The target is a TNase-like domain-containing protein from Rhizobium smilacinae.

Target sequence: MGCVFPGSASSAEPLDKNYVRSLAVPEHVVFVMEYRQADQSVADREGLRSKAAFSSVSSTEFAVDQKRHIQLYGVEPCSGAITVRREGYVGSCENYARAQLEILLKHPGVVFCRAFIDQRGKSRQQATCFAYHNFPGRLNSIDMLEEQLVSIGALRLSRSKVGKPLRPDLEEAEQIAKKNAFGLWEGSGEKP

Starting binder sequence: MTKKQKEKLEKILKELLKKVKSGKMKPGDAWFDVQLLKFKLAIDEGYDPKELYKEMKKFKKSL

Here is the predicted structure of the unmutated complex.
Amino acid sequence: MGCVFPGSASSAEPLDKNYVRSLAVPEHVVFVMEYRQADQSVADREGLRSKAAFSSVSSTEFAVDQKRHIQLYGVEPCSGAITVRREGYVGSCENYARAQLEILLKHPGVVFCRAFIDQRGKSRQQATCFAYHNFPGRLNSIDMLEEQLVSIGALRLSRSKVGKPLRPDLEEAEQIAKKNAFGLWEGSGEKP
Amino acid sequence: MTKKQKEKLEKILKELLKKVKSGKMKPGDAWFDVQLLKFKLAIDEGYDPKELYKEMKKFKKSL
């Protein structure tokens, strides 16, 4: 599959997970942005540490400092209201998805994002992001945020005007959510 | 859920509850850890979502 956004996990260069793990600092969240040229070569990396978790700004956007927000590329909430009975949620699609992003942002050791270099300097930067979490039960892993959010039915794939997903690398994650009737897919796709 | 999956989930939840009751962990932080588990157990390891969410709700009530 071809990647329509160079910072995605399906890009030509896979994520160096050992490097990402090495960035962790006790009692901090470490944020790193890796900027890439159009040819996928690394142009620069910028980092910061925070004692506080990063906060969501919307269902697809979180703040890393006073001026810089990261926008997860190619994903969006459903429109209007939903009921997610398995979780006891009744409310807007936006708020449901935002709550799920908040869960992922609560306690990661590292948030590692990739963006095109033309995002550098913008207050709102489109990116693909990974988080390193220490899950209970020794289930530590590094996972893509938008993939996780799509897989649980918090977000869906944004589509071009011809109907193609902007993130074709996430189609499998969306199928997982649909197959399991997660989140926004509850009650859809009913089978015999 | 398989017997192994159920035993694993029960062990994780009991360890979290023990930390909360001993004061080593705030109840809110334990609840966030349990919500993180849905990303791992239901999606990556194929736990039955209905049973997983049922156990998560029981855990929340015991906090």

All structures and outcomes below are computed predictions, and none has been checked by experiment.

## Trial 1

What does K38R+F39L, in the binder's second helix, do to the starting design?

Prediction: The pair destabilizes the complex. In the baseline, binder Lys38 forms a salt bridge with target Glu87 and a hydrogen bond to Gln100, while binder Phe39 rests against target Ile103, Leu104, Gln148 and Ile152. Both substitutions keep the general chemistry, but the variant has no reliable pose to show what changes. The baseline stays.

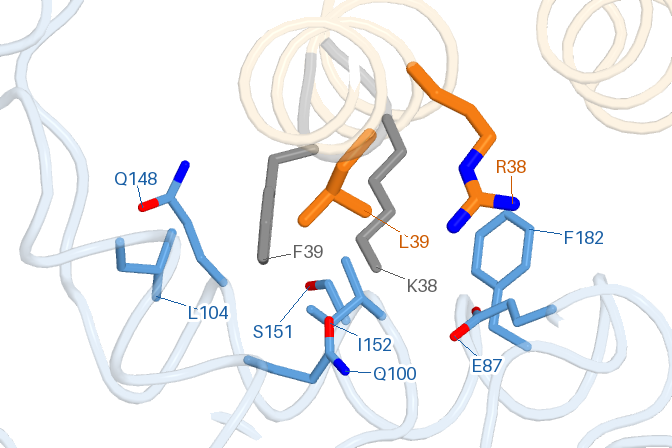
K38R+F39L near target Glu87, Gln100, Leu104 and Ile152, with old side chains in gray, new ones in orange and target residues in blue. Here and below, any dashes link polar atoms that lie close in one sampled model; only those that persist from model to model count as bonds in the text.

## Trial 2

How does I12V+D33E+L52I, with a substitution in each helix, fare?

Prediction: It comes out behind and is dropped. Binder Ile12 and Asp33 both lie against target Pro136, with Ile12 also touching Gly137, while binder Leu52 has no lasting contact. The variant's placement is uncertain, and the loss cannot be assigned to any one substitution.

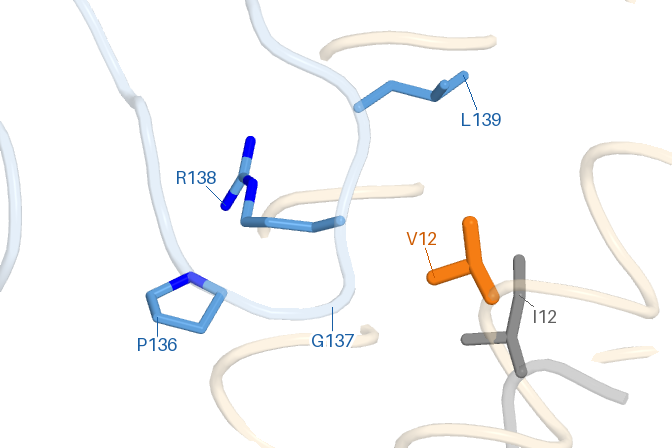
I12V beside target Pro136, Gly137 and Leu139.

## Trial 3

What follows from I12Y+Y53Q, in the first and third helices?

Prediction: The variant is inferior by the score, so the starting design remains the baseline. Binder position 12 gains a bulky ring beside the target's Pro136 loop. Meanwhile the binder loses Tyr53, which lies against target Arg86 and Glu87 and hydrogen-bonds to the latter. Crowding or lost packing could be responsible, but no dependable pose distinguishes them.

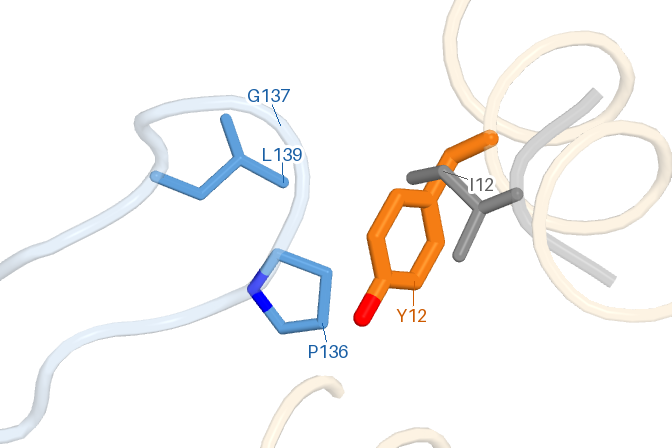
I12Y beside target Pro136, Gly137 and Leu139.

## Trial 4

How does the complex respond to F32I+D33W+K38R in the second helix?

Prediction: The combination stabilizes it and becomes the baseline. Binder Asp33 touched only target Pro136, whereas Trp33 spreads across His107, Asn134, Phe135 and Pro136. A broad ring plausibly suits these ring-bearing residues better than a small acid, though its share of the gain is not isolated.

Binder Ile32 keeps Phe32's contact with target Lys106 and adds His107, and binder Arg38 preserves the bonds to target Glu87 and Gln100. In the first helix, binder Ile12 shifts toward target Leu139, and binder Glu15 gains a hydrogen bond to the backbone of target Gly137.

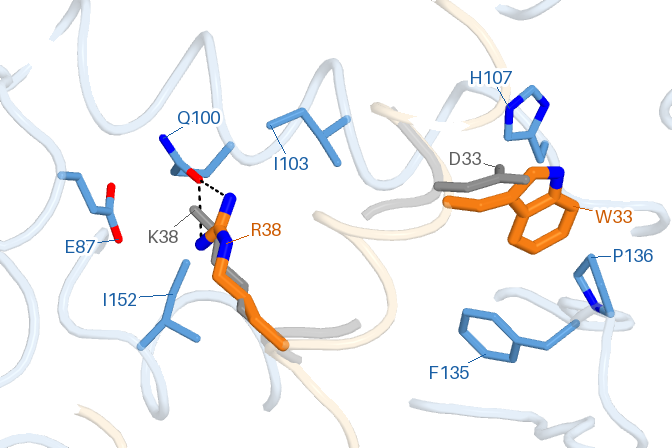
K38R and D33W with target Glu87, Gln100, His107, Phe135 and Pro136.

## Trial 5

What is the effect of K8L+E15Q in the first helix?

Prediction: The pair is helpful and is carried forward. Binder Leu8 touches target Leu139, as Lys8 did, but offers this nonpolar partner an uncharged side chain. Binder Gln15 rests against target Gly137 in place of Glu15's hydrogen bond. Elsewhere, binder Lys19 reaches target Pro136 and binder Tyr47 meets target Phe182. The added packing may outweigh a new approach between like charges, binder Glu45 and target Glu172.

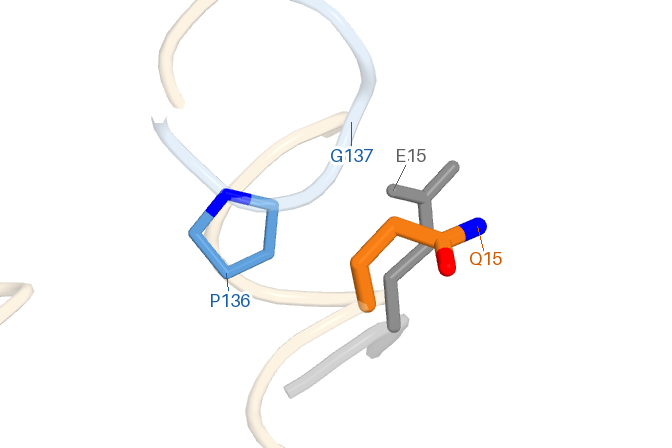
E15Q next to target Pro136 and Gly137.

## Trial 6

Where does R38D+F39Y+I43R, along the second helix, leave the design?

Prediction: It comes out far behind and is discarded. Binder position 38 loses its salt bridge partner's opposite charge, since Asp and target Glu87 are both acids. Binder Tyr39 brings a hydroxyl to a largely nonpolar patch that includes target Ile103, Leu104, Leu149 and Ile152. Binder Arg43 replaces an isoleucine that only grazed the target. Repulsion and a poorly accommodated hydroxyl are plausible causes, but the pose is too uncertain to confirm either.

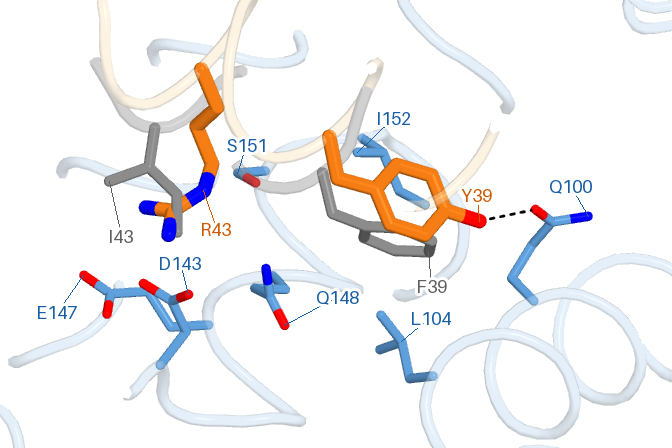
F39Y and I43R near target Leu104, Asp143, Glu147, Gln148 and Ile152.

## Trial 7

What happens with I32L+L36M+F39L, all exchanges of one nonpolar residue for another?

Prediction: The variant is expected to be a much weaker binder, and the baseline holds. Binder Leu36 sits centrally, against target Ile103, Leu104, His107, His133 and Phe135, with binder Ile32 and Phe39 on either side. Reshaping them together may spoil the fit even though hydrophobicity is kept. No trustworthy pose emerges to single one out.

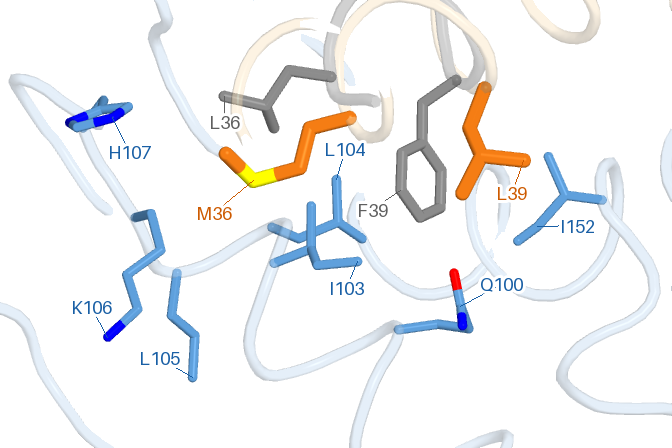
L36M and F39L, overlaid on the baseline's pose, near target Ile103, Leu104, His107 and Ile152.

## Trial 8

How does D29L+K40T in the second helix compare with the baseline?

Prediction: It strongly destabilizes the complex and is set aside. Binder Asp29 touches target His107, while binder Lys40 lies along target Ser141 and forms a salt bridge with Asp143. Threonine has neither lysine's reach nor its charge, which could matter here. However, the variant cannot be placed with confidence, and Leu29 may also contribute.

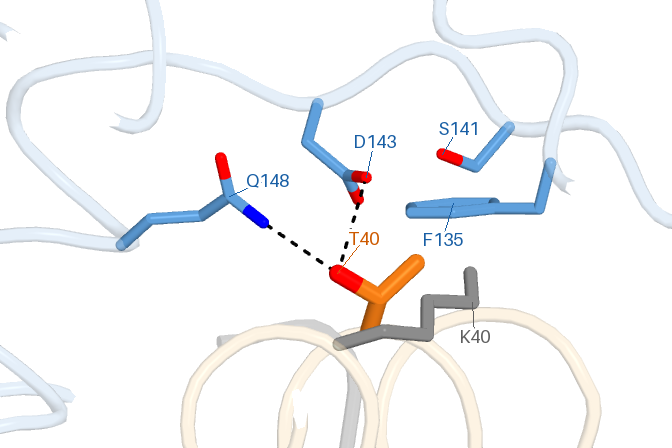
K40T near target Phe135, Ser141 and Asp143.

## Trial 9

What comes of Q35R+I43V+P49I, in the second and third helices?

Prediction: The set is very harmful and is not kept. Local changes look modest: binder Arg35 still touches target Ile103, and binder Val43 only brushes target Ser151. Binder Ile49 keeps Pro49's contact with target Phe182 while trading Asn180 for Arg86.

Farther away, binder Leu8, Lys19 and Phe39 lose their contacts with target Leu139, Pro136 and Gln148, respectively. Binder Gln15 gains a hydrogen bond to target Gly137, but binder Asp44 approaches the like charge of target Asp143. The pattern suggests that the binder sits less well overall.

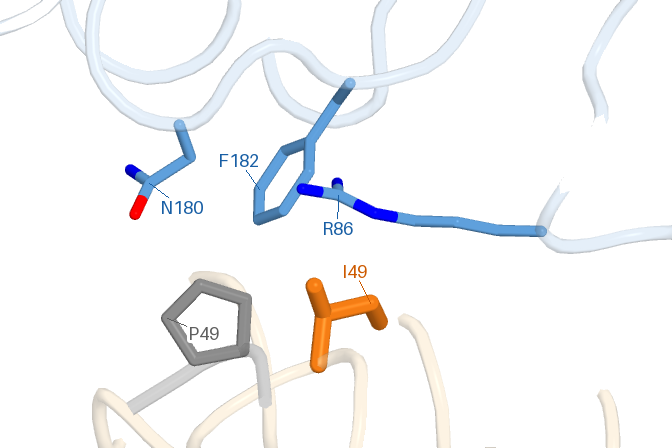
P49I with target Arg86, Asn180 and Phe182.

## Trial 10

What does L8K+I32K+K57I, spread across the helices, bring?

Prediction: The variant is far inferior by the score, leaving the baseline unchanged. Binder position 8 reverts to lysine beside target Leu139, and binder Lys57, which only skims target Arg86, becomes nonpolar. Binder Lys32 puts a positive charge where isoleucine met target Lys106 and His107. Repulsion from Lys106 is a reasonable guess, though there is no credible pose to support it.

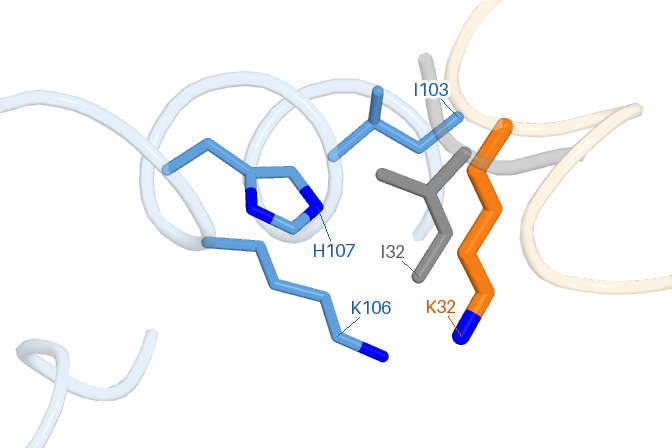
I32K near target Ile103, Lys106 and His107.

## Trial 11

How does the design respond to E10M+K11R in the first helix?

Prediction: It comes out ahead, and both substitutions enter the baseline. Binder Lys11 hydrogen-bonded to the backbone of target Gly137, and Arg11 reaches the backbone of Arg138 as well. Arginine's branched tip is well suited to bridging neighbouring carbonyls. Binder position 10 has no persistent contact before or after, though Met10 could act indirectly. Binder Glu45 also moves away from target Glu172, while binder Pro49 loses target Asn180.

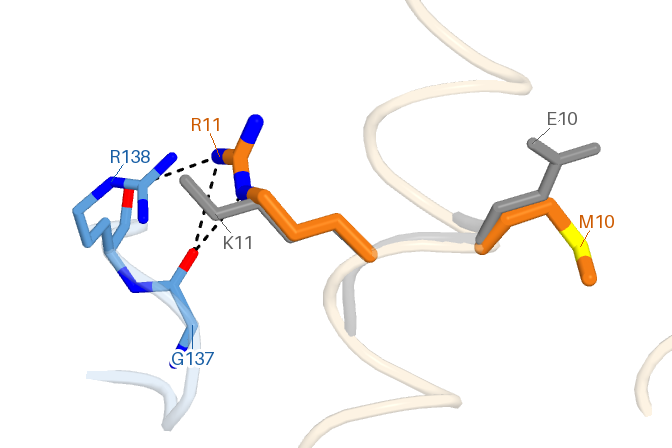
K11R and E10M with target Gly137 and Arg138.

## Trial 12

What is the result of I32L+L37E+F39Y in the second helix?

Prediction: The substitutions are very harmful together and are dropped. Binder Leu37 rests on target Phe135, an unpromising neighbour for glutamate's charge. Binder Leu32 alters the shape facing target Lys106 and His107, and binder Tyr39 again adds a hydroxyl near target Leu104 and Ile152. Both appeared in earlier losing combinations, but never alone, and the unresolved pose leaves the cause open.

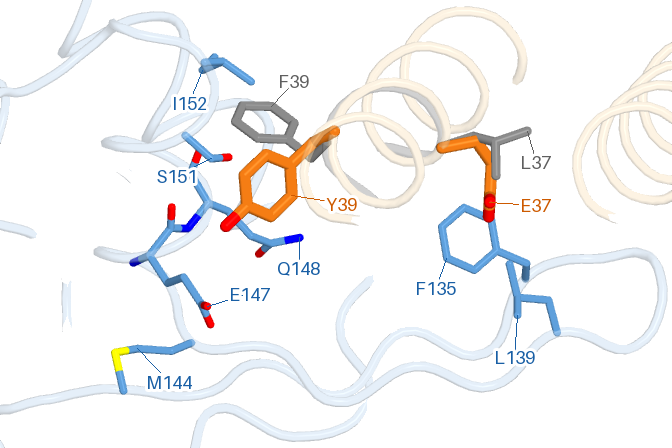
F39Y and L37E, overlaid on the baseline's pose, near target Phe135, Leu139, Gln148 and Ile152.

## Trial 13

How does K19F+W33R, in the first and second helices, turn out?

Prediction: A much weaker binder is expected, so the baseline stands. Binder Trp33 covers target His107 and the stretch from His133 to Pro136, a surface that a flexible, charged arginine probably covers poorly. Binder Phe19 also puts a rigid ring where lysine touched target Pro136. With no settled pose, the effects cannot be separated.

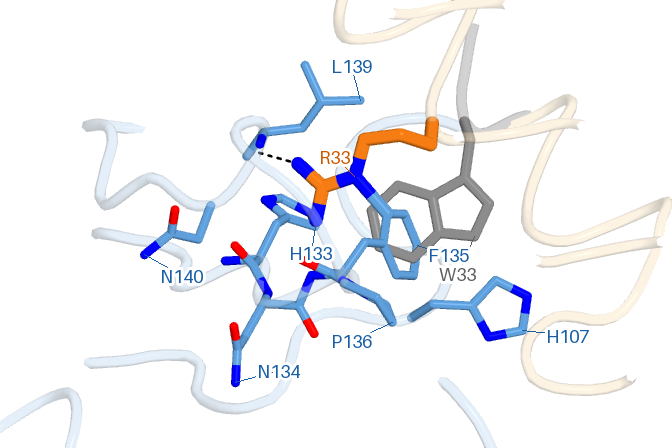
W33R near target His107, His133, Asn134, Phe135 and Pro136.

## Trial 14

What do I12V+K19L+F39L do together in the first and second helices?

Prediction: They stabilize the complex and form the new baseline. Binder Val12 touches target Leu139, where Ile12 most recently met Phe135 and Gly137. Binder Leu19 keeps the contact with target Pro136, a natural partner for a nonpolar side chain. Binder Leu39 retains target Ile103, Leu104 and Ile152, gives up Gln100 and Leu149, and gains a backbone hydrogen bond with Gln148.

Binder Lys40 now lies on target Phe135 and loses its salt bridge with Asp143, so that bridge appears dispensable. I12V and F39L both featured in losing trials, a reminder that a combination's outcome does not settle the value of each member.

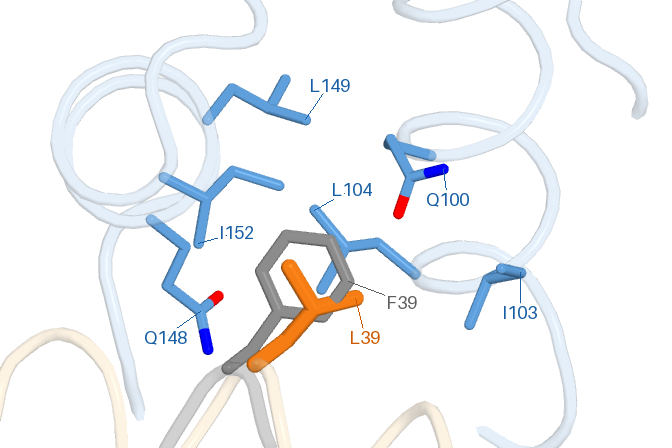
F39L with target Ile103, Leu104, Gln148 and Ile152.

## Trial 15

What is the outcome of L36Q+A42Y+K50Y, in the second and third helices?

Prediction: The variant comes out far behind and is not retained. Binder Gln36 hydrogen-bonds to target His107 and the backbone of Ile103, but loses Leu36's packing against Leu104 and His133. Those bonds may not repay the cost of burying a polar group.

Binder Tyr42 reaches target Ile152 and Phe182, more than alanine did, while binder Tyr50 only grazes target Arg86. Binder Lys40 regains its salt bridge with target Asp143, but binder Asp44 nears that same acid, and binder Leu39 loses its hydrogen bond.

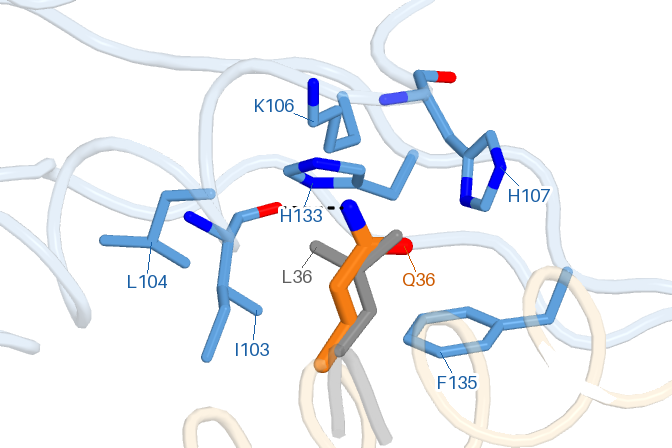
L36Q with target Ile103, Leu104, His107, His133 and Phe135.

## What the target wants

The best design comes from trial 14 and carries K8L+E10M+K11R+I12V+E15Q+K19L+F32I+D33W+K38R+F39L. It is predicted to be a much stronger binder than the starting design, with a confidently modelled interface.

Final binder sequence: MTKKQKELLMRVLKQLLKLVKSGKMKPGDAWIWVQLLRLKLAIDEGYDPKELYKEMKKFKKSL

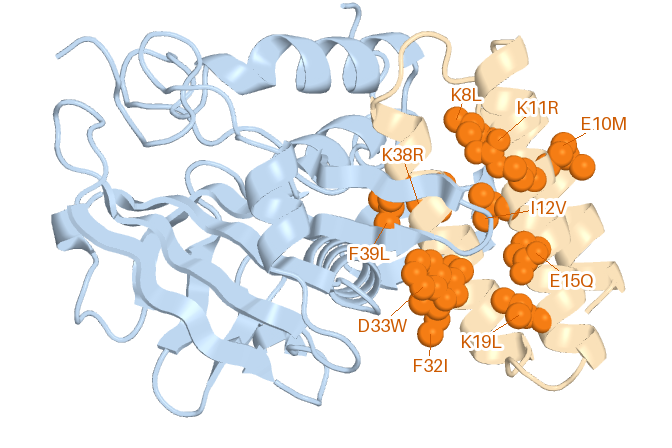
The final complex, with the target in pale blue, the binder in pale orange and side chains that differ from the start as orange spheres.

The predictions favor a nonpolar face on the binder's second helix. Leu36 and Leu39 cover target Ile103 and Leu104, Trp33 spans target His107 and Asn134 to Pro136, Leu37 meets target Phe135, and Ile32 rests on target Lys106. The first helix adds aliphatic side chains at 8 and 12 for target Leu139, and at 16 and 19 for target Pro136.

Around this core, they favor binder Arg11 for the target's Gly137 and Arg138 backbone, a positive residue at 38 for target Glu87 and Gln100, and a long side chain at 40. Binder Tyr53 lies on target Arg86 and Glu87, while binder Tyr47 and Pro49 meet target Phe182.

Since every trial combines substitutions, the cautions are tentative. The predictions argue against positive charge at binder positions 32 and 33, acids at 37 and 38, tyrosine at 39, and a polar residue at 36, even one that makes new hydrogen bonds.